The binder covers a helical surface on an adhesin-like protein from Methanobrevibacter, where asparagines and acidic residues surround patches of leucine, valine, alanine and methionine.

Target sequence: MPDISDSIVSGDSDYNEAVDLLNDKNYDESKNKAISASNNFNKSISQLSGIKDNFTSNTNDVYKSYVNTLLEELKLKMNATGDLLEAIDYYKNYQNSTGNSYASEANEFMNDALEFQNVRNGLVKDNPDLFK

Starting minibinder, 88 residues: MAEEERKRRLEAIRRAAEAGEISPEIQAILEEGATILEIVEESEDGGDVEVLFSFRLQRYLAEETGEERLSREEALAAIRRVLDRVAS

The predicted pose of the binder on its target:
Amino acid sequence: MPDISDSIVSGDSDYNEAVDLLNDKNYDESKNKAISASNNFNKSISQLSGIKDNFTSNTNDVYKSYVNTLLEELKLKMNATGDLLEAIDYYKNYQNSTGNSYASEANEFMNDALEFQNVRNGLVKDNPDLFK
Amino acid sequence: MAEEERKRRLEAIRRAAEAGEISPEIQAILEEGATILEIVEESEDGGDVEVLFSFRLQRYLAEETGEERLSREEALAAIRRVLDRVAS
Repeated sequence: MPDISDSIVSGDSDYNEAVDLLNDKNYDESKNKAISASNNFNKSISQLSGIKDNFTSNTNDVYKSYVNTLLEELKLKMNATGDLLEAIDYYKNYQNSTGNSYASEANEFMNDALEFQNVRNGLVKDNPDLFK
Repeated sequence: MAEEERKRRLEAIRRAAEAGEISPEIQAILEEGATILEIVEESEDGGDVEVLFSFRLQRYLAEETGEERLSREEALAAIRRVLDRVAS
């Protein structure tokens, strides 16, 4: 289920807010939200890693695919968040060229995460009885 | 200037939201897009400035275009198209 954890929803919201704040040059507030996003994504990764560690040969294959796909999505979001934190620090210190490099990489990681989210959503769409 | 264009875009977004034509979530996404366009359009050389796209904006633009992902330039073009449509 896409609502496995409130921490995923909170992490996405925090990341979106951090980006808005950075684009508006509110560096300190952006950093606080980016840290919160990182904490929420890491919490979700820990929870899902625990679920993955308990898979057996009897675990439904579609469910295994869902959990693995979500973990990849979240790892990419963590990478994007790390780059966002670097970008914030460099922009705050007027190192715009370096900040731009991190911002570009963060955007690429989020594009990659979106591709995994689409796969995950396809699993739910194709298996409605499993994801009630 | 870019500031004046942003004001026109924000006003069009607000009118569409008040008319019930877009949801509050879409309104916030389009306002993000308008800010991004202002940043890019104020740059003398648009290639020297980079902007961050929120995850919700990237997802929205991918859905709007039917693409799995968009380059920076494709995302900016998609934002312009959507905002022009809202302003029409």

The binder meets this surface mainly through the loop after its second helix, the start of its third helix and the loop beyond. Each mutant is built on the best design so far, the incumbent, and compared with it. All structures and outcomes here are model predictions, and experiments might disagree.

## Aromatics and an arginine

What does F53→Y/F55→Y/R59→Q do? The modelled interface improves, and this mutant becomes the incumbent. Binder Y53 keeps its backbone hydrogen bond to target N107 and now packs against it too. Y55 still lies against target K77, M110 and L114, and adds a hydrogen bond to Q117 as position 59 gives one up. Tyrosine plausibly suits a greasy patch with a polar rim, though no mutation can be credited alone.

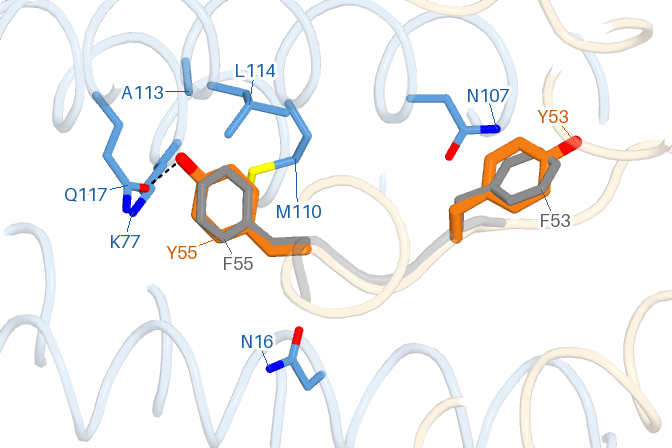
F55→Y and F53→Y near target N107, M110, L114 and Q117, with old side chains gray, new ones orange and target residues blue. In every panel, a dashed line is a polar contact in that particular model; some don't hold up in repeat predictions, and the text doesn't count them.

## Positions 50 and 51

How does E50→Y/V51→Q fare? It ranks far worse. Binder E50 normally rests on target N100, A103 and S104, while its side chain and the backbone of V51 hydrogen-bond to N107. The mutant cannot be placed reliably, so its new contacts are unknown.

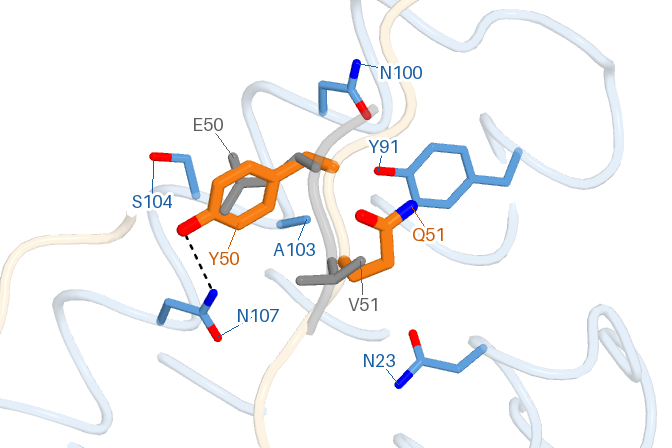
E50→Y and V51→Q with target N100, A103, S104 and N107.

## Threonine in the later loop

What comes of E68→T? Predicted affinity rises, and the mutation is kept. The binder's glutamate had no lasting contact, whereas threonine packs against target L114 and E115 and hydrogen-bonds to N118. Removing a negative charge near E115 may also help.

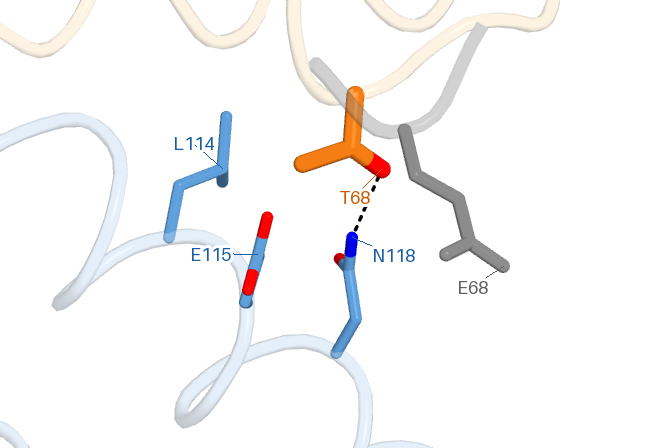
E68→T beside target L114, E115 and N118.

## Glutamine and arginine

What happens with E50→Q/S54→R? The modelled interface deteriorates sharply, leaving no trustworthy pose. Binder S54 sits against target N16 and V19, where arginine may be too bulky, but the loss of E50's charge could also be responsible.

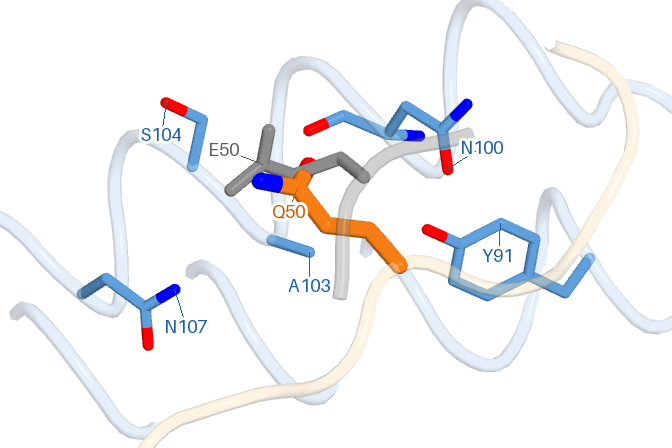
E50→Q with target N100, A103, S104 and N107.

## Two branched side chains

Where does S54→T/A62→V rank? Far below the incumbent. Binder T54 touches target N16 and V19 as serine did, and V62 makes fuller contact with target L114 than alanine. However, binder T68 loses its packing on L114 and E115, and Q58 loses a hydrogen bond to target N111. The added branches may disturb neighbouring contacts.

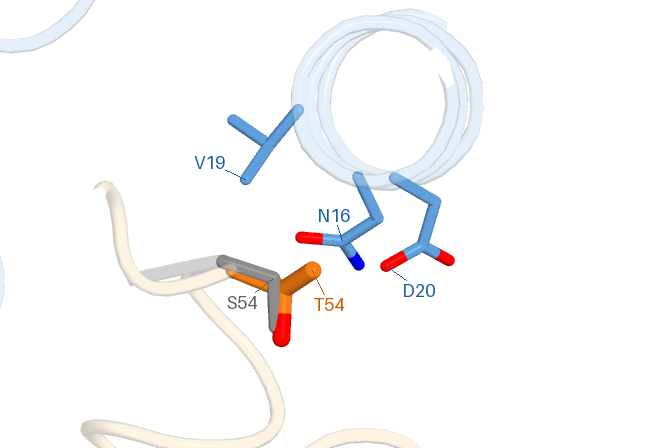
S54→T beside target N16, V19 and D20.

## Serine and phenylalanine

What is the effect of E32→S/Y60→F? The pair is expected to enhance affinity and is carried forward. On the binder's second helix, E32 held a negative charge close to target D20, and serine replaces that likely repulsion with a hydrogen bond. Position 60 has no persistent target contact either way, making serine the likelier contributor.

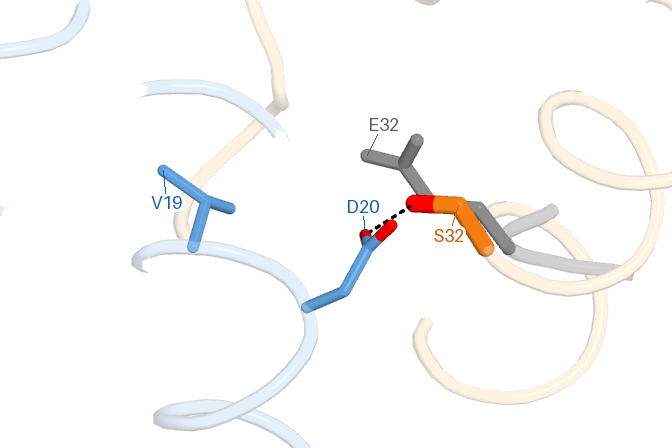
E32→S near target V19 and D20.

## Across the interface

How about T35→H/Y53→I/R56→T? Predicted affinity falls steeply. On the second helix, binder H35 extends threonine's contact with target N23 to D24. But I53 keeps only the backbone bond to target N107, and T56, though hydrogen-bonded to target N16, cannot replace arginine's salt bridge with D20. These losses probably outweigh the gain.

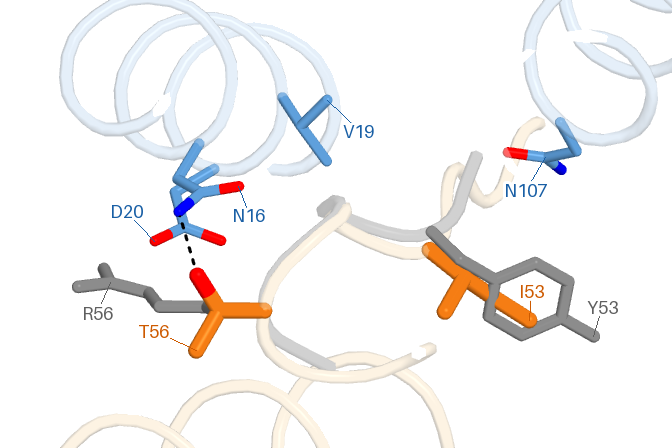
Y53→I and R56→T with target N16, D20 and N107.

## An extra methyl group

What does S71→T bring? The ranking is essentially unchanged, and the incumbent stays. Neither side chain at this binder loop position makes steady contact with the target.

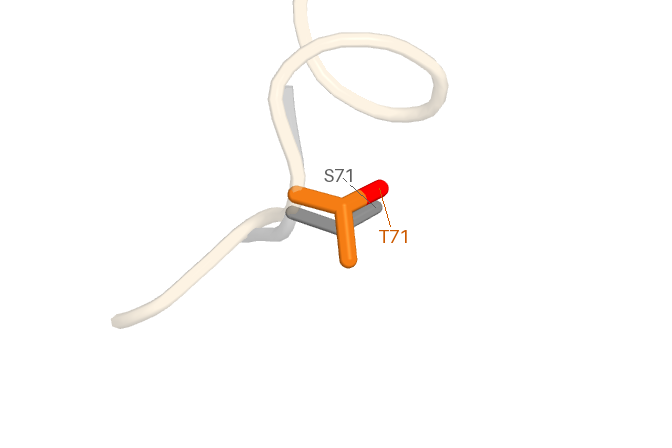
S71→T, with no target residue near enough to draw.

## Valine and proline

What follows from Y53→V/Y55→P? The mutant ranks much worse. Binder V53 only grazes target V19 and N107. P55 touches target Y15, M110 and L114 but no longer reaches K77 or Q117. Lacking a backbone NH, proline also cannot donate a hydrogen bond, and the link to target N16 disappears.

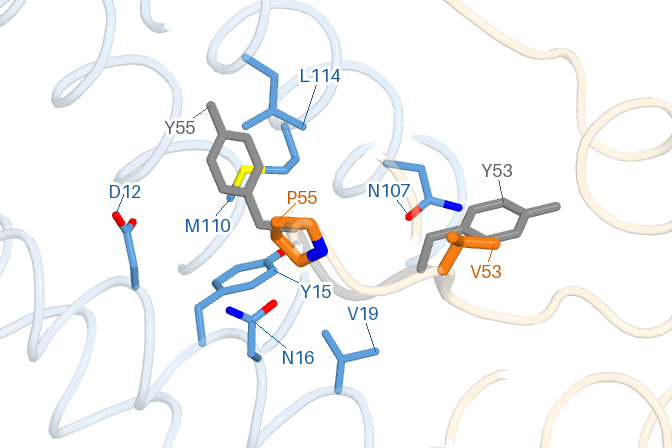
Y55→P and Y53→V with target Y15, N16, N107, M110 and L114.

## Rearranging charge

How does I36→S/Y55→R/R56→E compare? It is expected to reduce affinity greatly, and no dependable pose emerges. Binder I36 only brushed target N23, but Y55 and R56 were well engaged. The mutant removes the aromatic ring and puts an acid at the position that paired with target D20, both plausible liabilities.

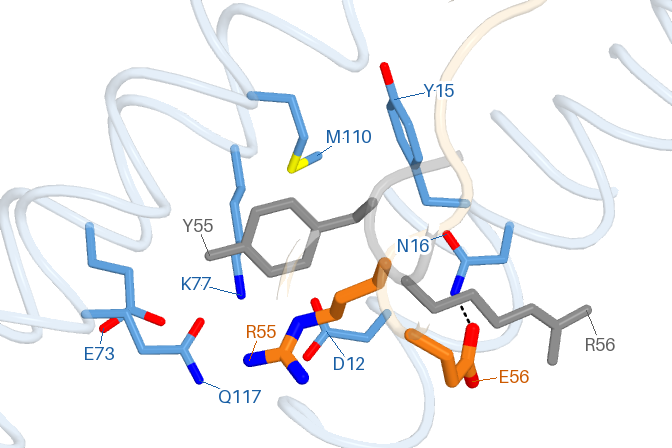
Y55→R and R56→E with target N16, K77, M110 and Q117.

## The first helix

What does R6→I do? The modelled interface deteriorates badly, with no convincing placement of the binder. Its R6 formed a salt bridge with target D24, which isoleucine cannot make. That bridge comes and goes between models, so its loss may not explain the whole effect.

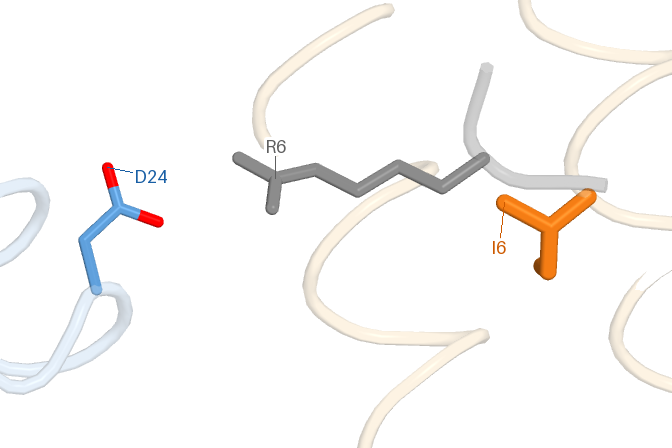
R6→I near target D24.

## The N-terminus and position 54

What comes of M1→S/I13→V/S54→P? Predicted affinity rises, making this the new incumbent. Binder positions 1 and 13 have no steady target contact before or after. P54 packs on target N16 and V19 as serine did, and binder Q58 regains a hydrogen bond to target N111. Proline may stiffen the loop just before the third helix, although its effect is not isolated.

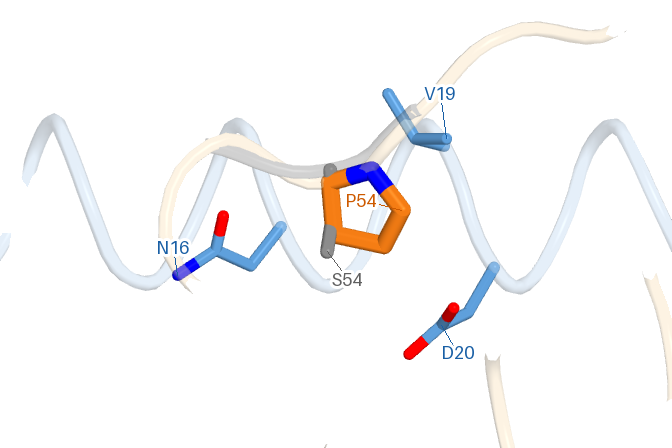
S54→P beside target N16, V19 and D20.

## Proline at position 32

How does S32→P fare? It ranks far worse. The binder's proline still touches target D20 but loses serine's hydrogen bond. It may also strain the second helix.

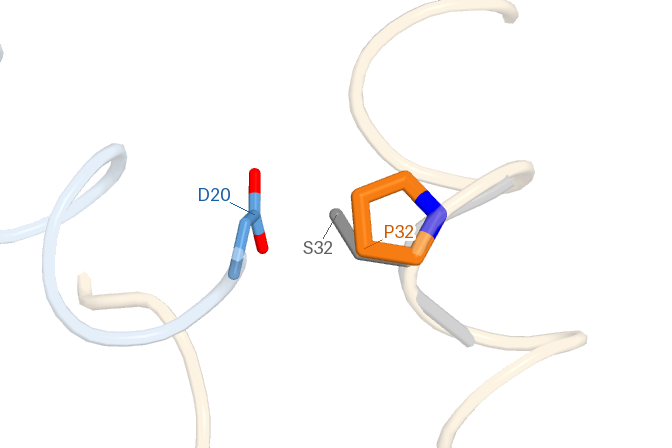
S32→P beside target D20.

## Asparagine and leucine

What happens with Y53→N/P54→L? Predicted affinity drops sharply, and the pose is too uncertain to read. The binder gives up both the ring against target N107 and the compact proline against N16 and V19, and either loss could matter.

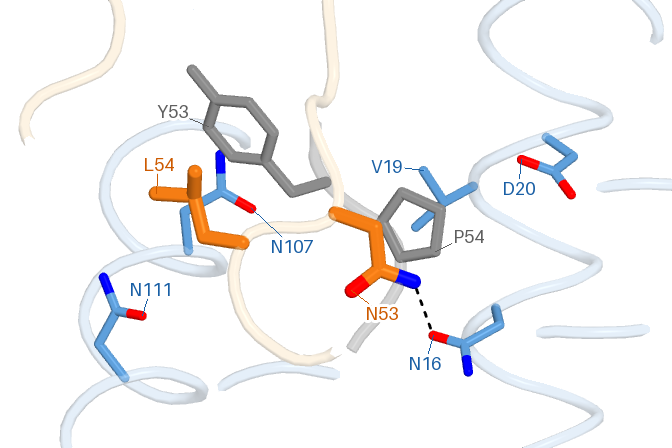
Y53→N and P54→L with target N16, V19 and N107.

## Positions 39 and 50

Where does I39→Y/E50→Q land? Far behind the incumbent. Isoleucine on the binder's second helix packed against target N23, whereas tyrosine merely skims N23 and K25. Binder Q50 holds on to target N100 but loses glutamate's contacts with A103, S104 and N107, suggesting a looser fit at both sites.

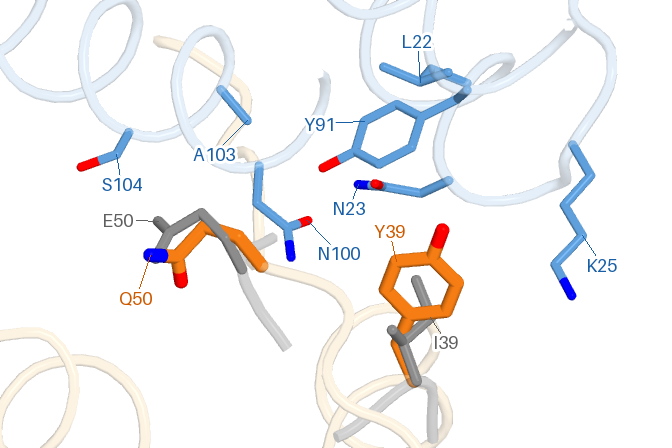
E50→Q and I39→Y with target N23, K25, N100, A103 and S104.

## Moving the acids

What is the effect of D48→N/E50→Y/Q58→E? The modelled interface deteriorates severely, without a reliable pose. Binder D48 hardly touched target N100, but E50 and Q58 both hydrogen-bonded to target N107. Glutamate at 58 cannot donate a side-chain hydrogen bond to that residue's backbone, which is one possible cause.

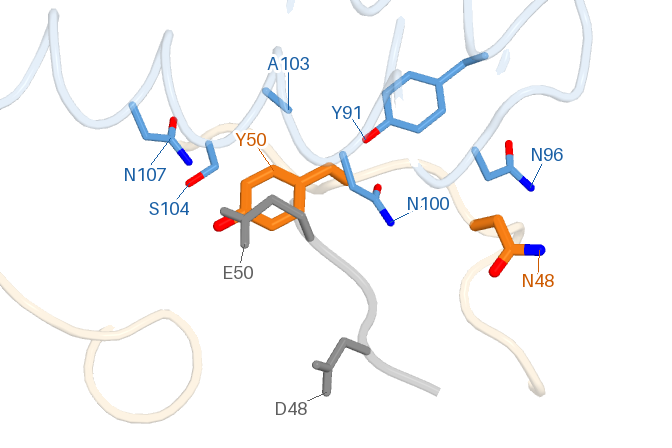
E50→Y and D48→N with target N100, A103, S104 and N107.

## What the target wants

The best design carries M1→S/I13→V/E32→S/F53→Y/S54→P/F55→Y/R59→Q/Y60→F/E68→T. It ranks far better than the start, with a confidently predicted interface.

Final sequence: SAEEERKRRLEAVRRAAEAGEISPEIQAILESGATILEIVEESEDGGDVEVLYPYRLQQFLAEETGETRLSREEALAAIRRVLDRVAS

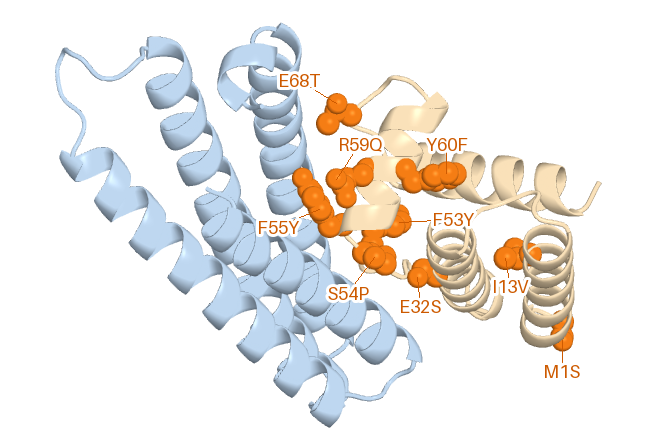
The final complex, with the target pale blue, the binder pale orange and side chains that differ from the start as orange spheres.

The predictions favor an interface centred on binder positions 50 to 59, with backbone hydrogen bonds to target N16, N23 and N107. This stretch does best with glutamate at 50, tyrosines at 53 and 55, proline at 54 and arginine at 56, facing target D20. Binder L52, never varied, covers target V19, L22 and A103, while glutamines at 58 and 59 hydrogen-bond to target N107, N111 and Q117.

Around the edges, the models prefer small hydroxyl side chains at binder positions 32 and 68 to acids near the target's own acids. They also favor keeping binder R6. Binder R69, likewise never varied, pairs with target E108, D112 and E115.

The predictions argue against proline at binder position 32 and isoleucine at 6, each tested alone. They also disfavor replacing E50 or R56, removing the aromatic ring at 53 or 55, and putting branched or long side chains at 54, though that evidence comes entirely from combined mutations.